User: A tyrosine stands out among the small alanine, serine and glycine residues of a helical patch on my target, a Gcp-like domain-containing protein. What suits this surface?

The target sequence is: MTVSAAPVTPLSVTLALDTATPFLTLAVSWPGGELERVQEVGRASAERLADETRALFGAAGLPFQAQTIVIGTGPGSYTGVRVGASYALGLARVWGAEVRGVSTLESLVRGDGPQAVSLDARKGNVYSAVYEVSAGTVTDTVQPVARRPLAEFEAELSGLPHWRDPAPSGLALLRAGLAHGAKDWELAYL

My starting minibinder, 63 residues long, is: MEEEDEEEEEDDEEFIRLIKEIFSRLFGGGSSMEYKVEDDVLYIYFKNGNIRFYFDLNFFRRR

In silico complex, binder last:
């Protein structure tokens, strides 16, 4: 048998999850690759999270374990963000993993360059932010997350592309979490 | 406002139910789960207390 032994440095597996939008947003990365599953589900539940997360690790050929969990902290669905956070904390206790928080809005970016993102916040309002993006990942916040009238937000964009209620990117969330995710995160209830 | 206080209390009950469901699913294979709430902390125990979790309910409350 000539298969190389595992590296002396432990392999690092990261799980990202977000449940604050109508999508169940999942991604996993490891030294050999990455996968994401983003599915429109409406309201996420603990049962659905458990099943889909295990399926994602199965598809990746990985044991059900990660060393880092990245979560979207909202804003968005009040019930949804709590389900995701509770699930991540539960996994972290089982796995001995750390949990890092990233604004849910950082998962909404598409392509590189300056861009606006928003989620419907009802009654003519949105949760909004403006970001700089490089290599598919948010690198700077130009306008911080806020809840504000959509019309006011759009009037200020000056030609920036604006993604309204896009399907999230689990990999953008995951990468943001590794790059600058907060260890002392709080849920965003706007 | 008293309605906000009642919603916060209902939010705690829903959150506690969600955490109990999640942890039962994660650890529930053959192990009994016990829990209590004391001083705004949710305690969850498995395997006669050998595995313990603590959740500060104030962390999850709307601010």
């Amino acid at each position: 048998m000539t298969v190389s032994a595992a590296p002396v440095t432990p392999l690092s597996v990261t799980l990202a999850l977000d449940t604050a939008t109508p999508f169940l947003t999942l991604a996993v990365s490891w030294p050999g690759g990455e996968l994401e599953r983003v599915q429109e589900v409406g309201r996420a539940s603990a049962e659905r999270l458990a099943d889909e997360t295990r399926a994602l690790f199965g598809a990746a050929g990985l044991p059900f374990q990660a060393q880092t969990i990245v979560i979207g902290t909202g804003p968005g669905s009040y019930t949804g963000v709590r389900v995701g956070a509770s699930y991540a904390l539960g996994l972290a206790r089982v796995w001995g993993a750390e949990v890092r928080g990233v604004s849910t809005l950082e998962s909404l970016v598409r392509g590189d360059g300056p861009q606006a993102v928003s989620l419907d916040a009802r009654k003519g309002n949105v949760y909004s932010a403006v970001y700089e993006v490089s290599a598919g990942t948010v690198t700077d916040t130009v306008q911080p997350v806020a809840r504000r009238p959509l019309a006011e937000f759009e009037a200020e964009l000056s030609g920036l592309p604006h993604w309204r209620d896009p399907a999230p990117s689990g990999l953008a969330l995951l990468r943001a979490g590794l790059a600058h995710g907060a260890k002392d995160w709080e849920l965003a209830y706007l | 406002m008293e309605e906000e206080d009642e919603e916060e209390e209902e939010d705690d009950e829903e959150f506690i139910r969600l955490i109990k469901e999640i942890f039962s699913r994660l650890f529930g294979g053959g192990s009994s789960m016990e829990y209590k709430v004391e001083d705004d902390v949710l305690y969850i125990y498995f395997k006669n207390g050998n595995i313990r979790f603590y959740f500060d309910l104030n962390f999850f409350r709307r601010r």

Model: The starting binder has no reliably predicted position on the target. All structures and outcomes here reflect a computed picture of the interface, with nothing measured in a lab. Each step makes replacements in the binder and is compared with the working design, the best so far.

User: What do leucine 26 to methionine and arginine 62 to methionine do?

Model: Computed binding stays about level, so neither is kept. Position 26 lies in the binder's first helix and 62 in a loop, and the binder's placement remains uncertain.

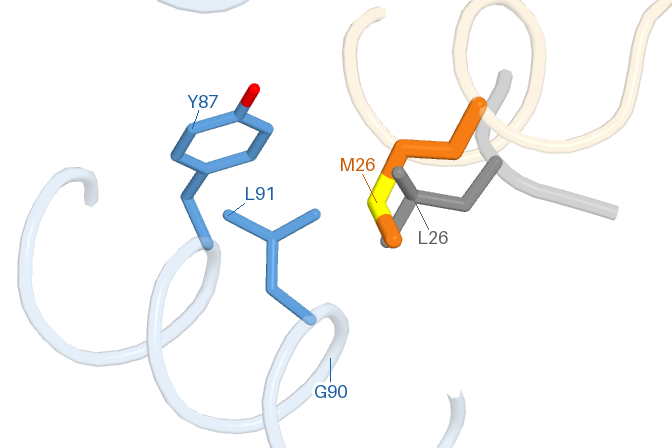
Leucine 26 to methionine, with the old side chain gray, the new one orange, and target Tyr87, Gly90 and Leu91 blue. Each close-up shows one of several predicted models, with close polar atoms joined by dashes; the text goes by what most predictions agree on, which may be fewer bonds.

User: And leucine 26 to phenylalanine with glycine 30 to aspartate?

Model: Again, computed binding hardly moves. A ring on the helix and a charge in a loop leave the pose unresolved, and the starting sequence stays.

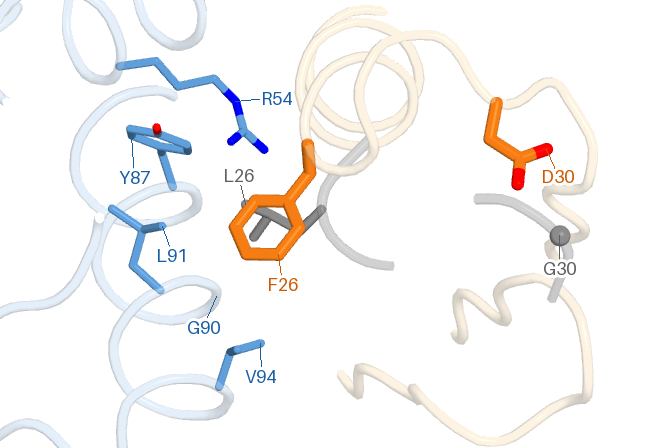
Leucine 26 to phenylalanine and glycine 30 to aspartate, with target Arg54, Tyr87 and Val94.

User: What about serine 31 to glycine?

Model: Computed binding is essentially unchanged. The new loop glycine makes no lasting contact with the target and is not retained.

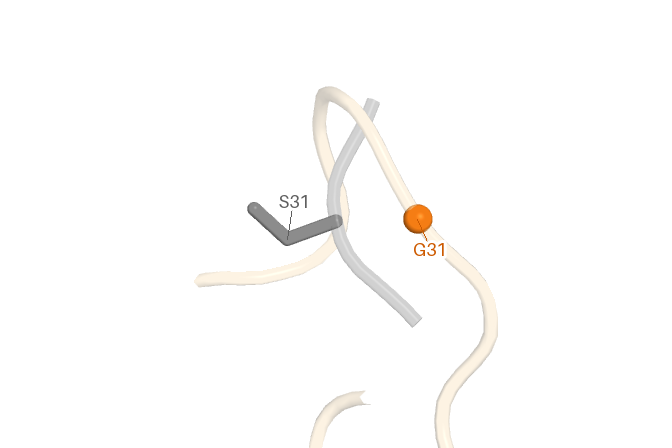
Serine 31 to glycine, with no target residue near enough to show.

User: Phenylalanine 23 to glutamine, plus arginine 62 to methionine?

Model: Computed binding goes down, and both are dropped. Losing a hydrophobic helix residue may be the cost, but there is no dependable pose to explain it.

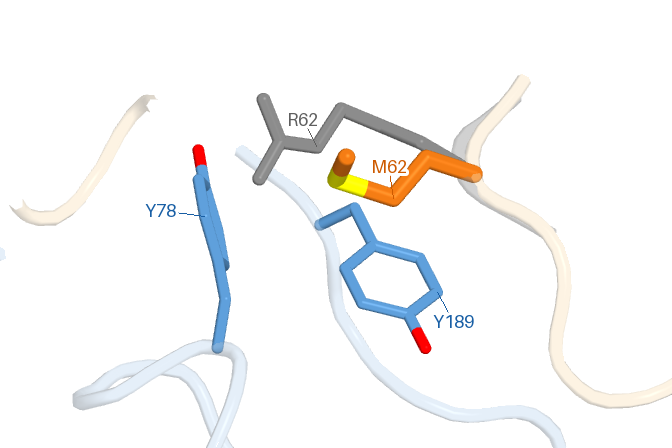
Arginine 62 to methionine, with target Tyr78 and Tyr189.

User: How about glutamate 21 to isoleucine and arginine 52 to leucine?

Model: Computed binding goes up, making this the working design. A defined pose emerges: helix residue Ile21 rests against target Glu47, and Leu52, in the third strand, forms a backbone hydrogen bond with target Arg93. Each replacement plausibly removes a repulsion between like charges, though their effects cannot be separated.

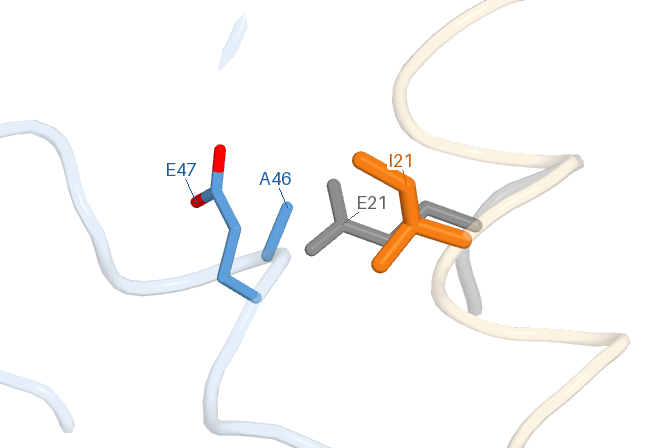
Glutamate 21 to isoleucine near target Ala46 and Glu47, with the old binder overlaid on the new pose.

User: Leucine 26 to phenylalanine with valine 41 to isoleucine?

Model: Computed binding rises sharply, and both carry forward. Phe26 keeps leucine's backbone hydrogen bond to target Arg54 and its packing with Tyr87 and Leu91, and also reaches Gly90 and Val94. Ile41, in the second strand, has no consistent contact, so the ring is the likelier contributor, although it brought no gain in the earlier pairing. The rise comes despite lost salt bridges to target Arg82 and Glu47.

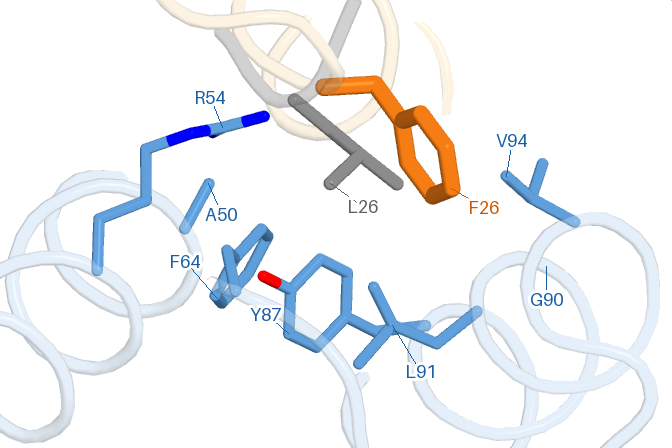
Leucine 26 to phenylalanine, with target Tyr87, Gly90, Leu91 and Val94.

User: What happens with glutamate 8 to glutamine and leucine 18 to glutamate?

Model: Computed binding falls steeply, so neither stays. Binder Leu18 lay against target Ala46, Thr79 and Val83, while loop residue Glu8 had no stable partner. The variant has no trustworthy pose, leaving the cause open.

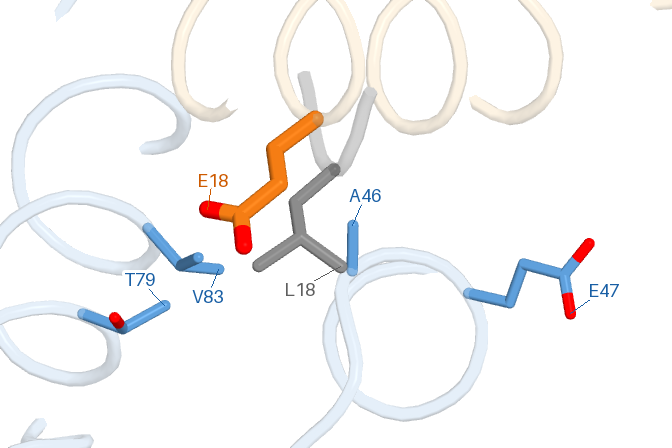
Leucine 18 to glutamate, with target Ala46, Glu47, Thr79 and Val83.

User: And phenylalanine 53 to histidine?

Model: That sends computed binding down, and Phe53 stays. From the third strand it covers target Gly90, Arg93 and Val94. Histidine trades Val94 for Leu89, and binder Phe23 loses target Ser86. The smaller, more polar ring probably suits this patch less.

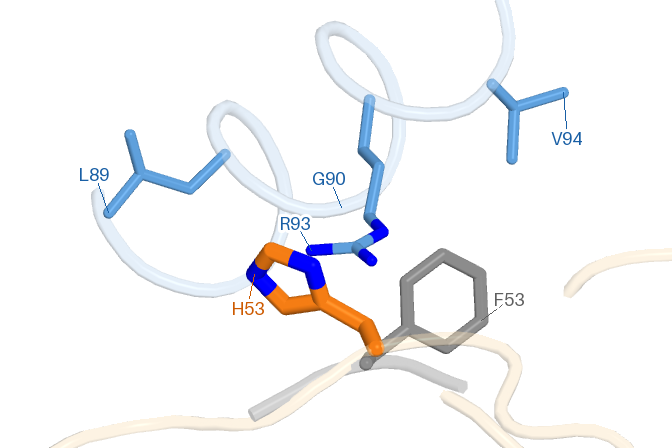
Phenylalanine 53 to histidine, with target Leu89, Gly90, Arg93 and Val94.

User: Isoleucine 22 to valine?

Model: Computed binding goes up, and Val22 joins the working design. It still touches target Ala46 and Tyr87 but gives up Val83, while its helix neighbour Phe23 gains target Tyr87. Trimming one carbon may let the helix settle more comfortably.

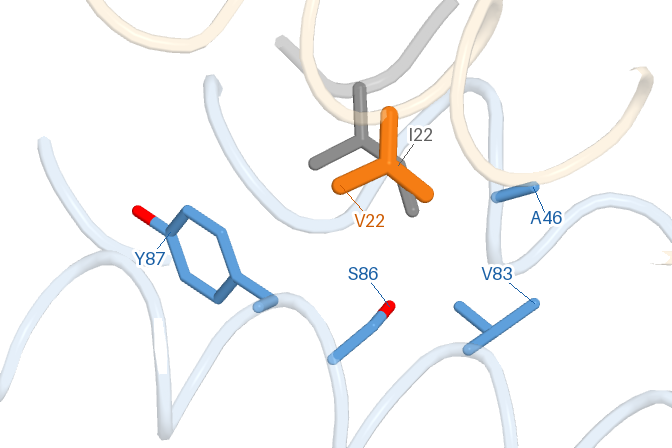
Isoleucine 22 to valine, with target Ala46, Val83 and Tyr87.

User: What about leucine 18 to glutamate, phenylalanine 46 to serine and arginine 63 to lysine?

Model: Together they raise computed binding, and all are kept. Glu18 preserves the packing with target Thr79 and Val83, despite sitting near the negative Glu47. Binder Glu14 gains packing and a hydrogen bond with target Thr79, while binder loop positions 46 and 63 make no regular contact. No single replacement earns the credit, but glutamate at 18 is evidently tolerated here.

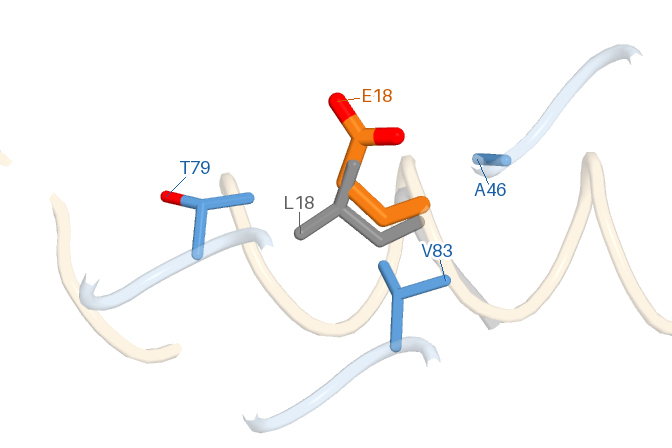
Leucine 18 to glutamate, with target Ala46, Thr79 and Val83.

User: Aspartate 5 to glutamate with phenylalanine 15 to asparagine?

Model: Computed binding drops a long way, and the pair is discarded. The pose becomes uncertain. Helix residue Phe15 leaned on target Arg82 and Ser86, whereas loop residue Asp5 had no fixed partner, so the missing ring is the likelier cause.

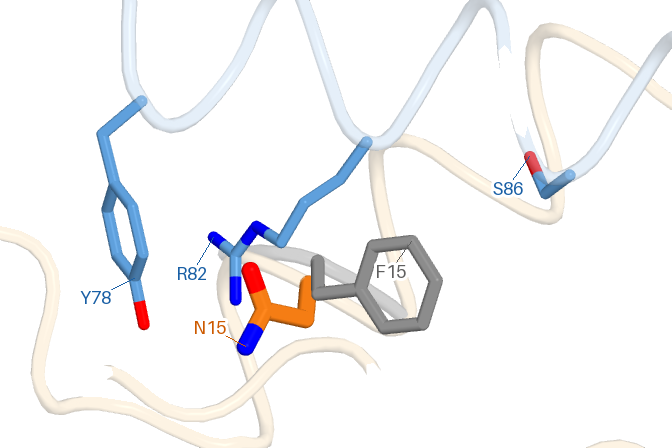
Phenylalanine 15 to asparagine, overlaid on the earlier pose, with target Tyr78, Arg82 and Ser86.

User: How does phenylalanine 53 to histidine fare in this working design?

Model: Computed binding goes down heavily, so phenylalanine remains. Histidine holds target Gly90 and Arg93 but again misses Val94, and binder Phe26 loses its backbone hydrogen bond to target Arg54. This suggests that the strand's ring also helps seat the helix.

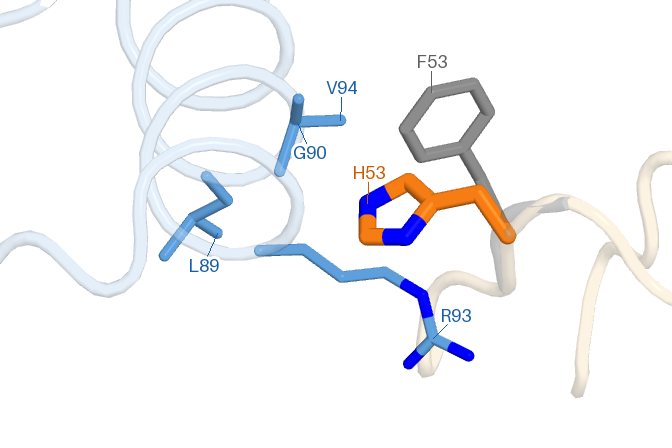
Phenylalanine 53 to histidine, with target Gly90, Arg93 and Val94.

User: Aspartate 11 to tyrosine, phenylalanine 53 to glutamine and tyrosine 54 to glutamate?

Model: Computed binding declines, and none is adopted. On the helix, Tyr11 still touches target Tyr78 but loses aspartate's hydrogen bond to it, and a backbone hydrogen bond replaces the salt bridge to Arg82. Gln53 hydrogen-bonds to the backbone of target Gly90 but leaves Arg93 and Val94. Either loss could matter, while position 54 only grazes target Arg93 in both versions.

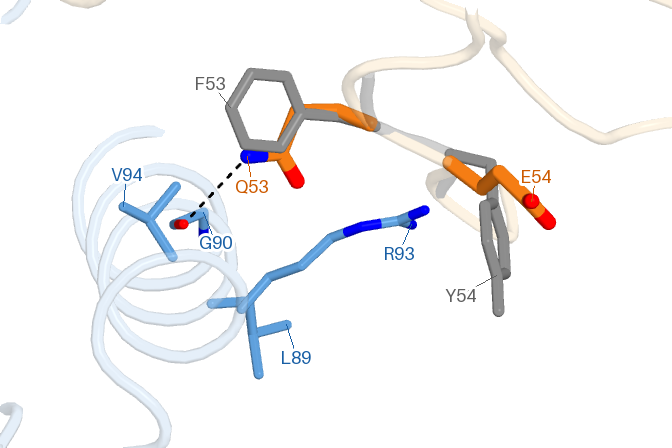
Phenylalanine 53 to glutamine and tyrosine 54 to glutamate, with target Gly90, Arg93 and Val94.

User: What of glutamate 8 to glutamine, phenylalanine 26 to aspartate and phenylalanine 27 to aspartate?

Model: There is a large fall in computed binding, and the working design stands. Asp26 touches target Ala50 and forms a salt bridge with Arg54, but abandons Tyr87, Gly90, Leu91 and Val94. Gln8 loses the hydrogen bond Glu8 now makes to target Thr79, and loop position 27 loses a faint contact with target Arg54. The new charge pair apparently cannot repay these losses.

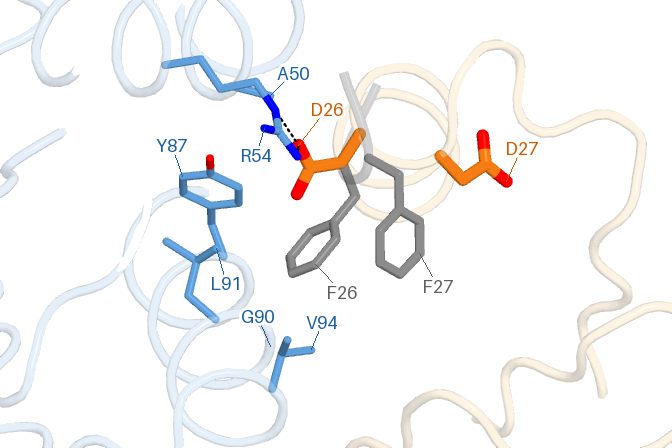
Phenylalanines 26 and 27 to aspartate, with target Ala50, Arg54 and Tyr87.

User: Phenylalanine 55 to leucine?

Model: Computed binding goes far down, so Phe55 is retained. Both side chains reach target Ser86 from the third strand, but with leucine, binder Phe53 shifts from target Val94 to Leu89 and binder Phe23 loses target Tyr87. The ring may brace its neighbours.

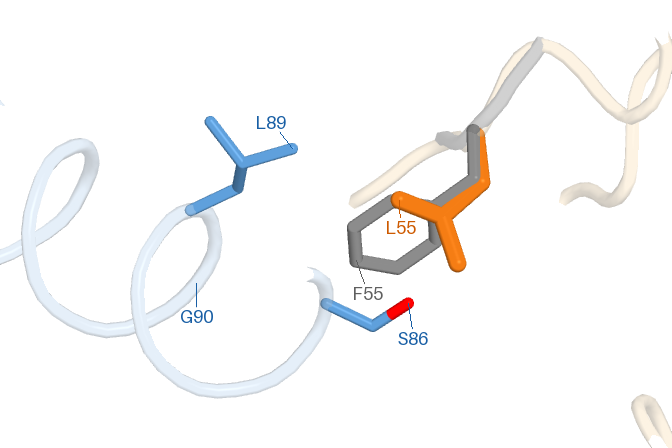
Phenylalanine 55 to leucine, with target Ser86, Leu89 and Gly90.

User: Phenylalanine 26 to leucine, phenylalanine 55 to aspartate and phenylalanine 60 to tryptophan?

Model: Computed binding plunges, and all are set aside. Loop residue Phe60 had nestled against target Arg82, Ser86 and Leu187, with a backbone hydrogen bond to Tyr189. With Phe26 and Phe55 also replaced and no clear pose left, the blame cannot be divided.

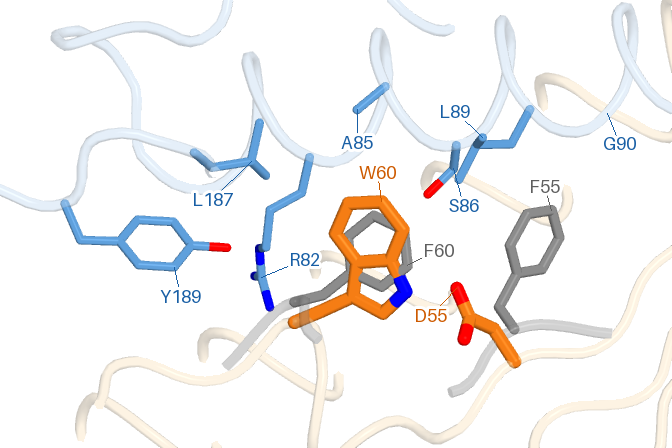
Phenylalanine 60 to tryptophan and phenylalanine 55 to aspartate, with target Arg82, Ser86 and Leu187.

User: And aspartate 11 to glutamine with valine 22 to tryptophan?

Model: Computed binding goes down sharply, and neither is kept. Trp22 adds contacts with target Ser86 and Gly90, and new salt bridges form elsewhere. However, Gln11 loses aspartate's salt bridge to target Arg82, binder Phe23 loses target Ser86, and contacts with target Thr79 thin out. The bulky ring may displace the helix, though the lost charge could matter too.

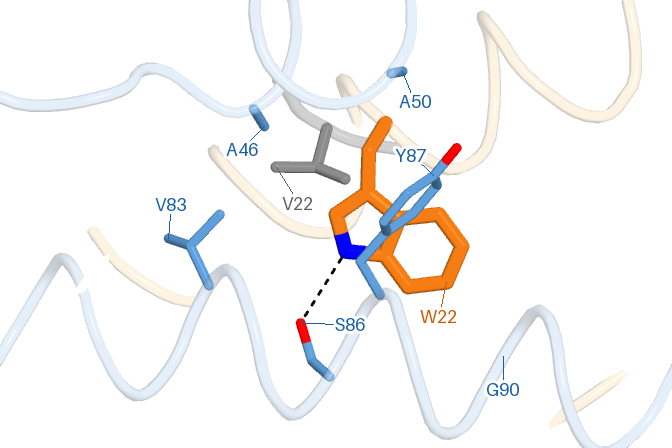
Valine 22 to tryptophan, with target Ala46, Ser86, Tyr87 and Gly90.

User: Isoleucine 19 to valine, phenylalanine 26 to leucine and phenylalanine 55 to leucine?

Model: Computed binding ends up much lower, so these are dropped. Helix position 19 only brushes target Ser86 either way. Binder Leu26 and Phe53 both lose target Val94, although binder Phe27 picks it up. Leucine at 55 was costly alone and may explain much of the fall.

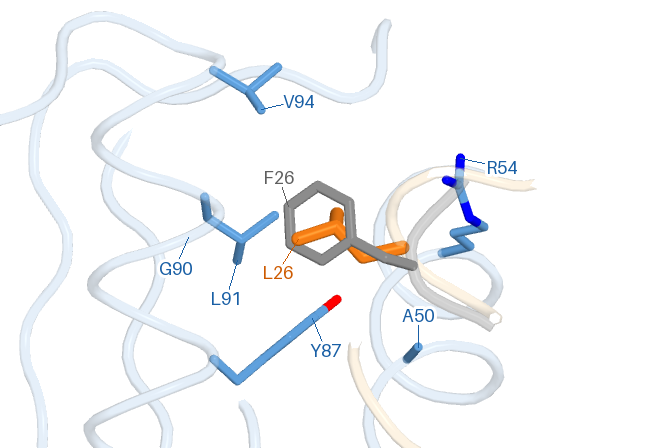
Phenylalanine 26 to leucine, with target Tyr87, Gly90, Leu91 and Val94.

User: Which design is best overall?

Model: The current working design, whose computed binding is far above the start and whose interface is confidently predicted. It carries Glu18, Ile21, Val22, Phe26, Ile41, Ser46, Leu52 and Lys63.

Its sequence is: MEEEDEEEEEDDEEFIREIKIVFSRFFGGGSSMEYKVEDDILYIYSKNGNILFYFDLNFFRRK

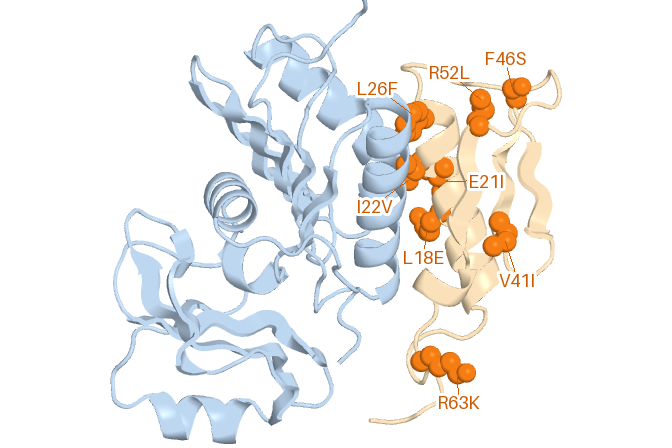
The final complex, with the target pale blue, the binder pale orange and side chains that differ from the start as orange spheres.

User: So what does this target want from a binder?

Model: The predictions favor phenylalanines over the target helix from Arg82 to Val94, where small Ser86 and Gly90 plausibly leave room for rings beside Tyr87. Binder Phe15, Phe23 and Phe26 come from the helix, Phe53 and Phe55 from a strand, and Phe60 from a loop. The evidence is cleanest at 53 and 55, where single replacements lower computed binding.

They also favor compact hydrophobic residues near target Ala46, namely valine at binder position 22 and probably isoleucine at 21. Polar contacts line the edge, with binder Asp11 pairing with target Arg82, binder Arg25 with target Asp51, and binder Glu8 and Glu14 with target Thr79.

They argue against shrinking the central rings or making them polar and, less certainly, against bulk at 22 or losing the charge at 11. A new contact seems to be worth little if it unsettles the aromatic cluster.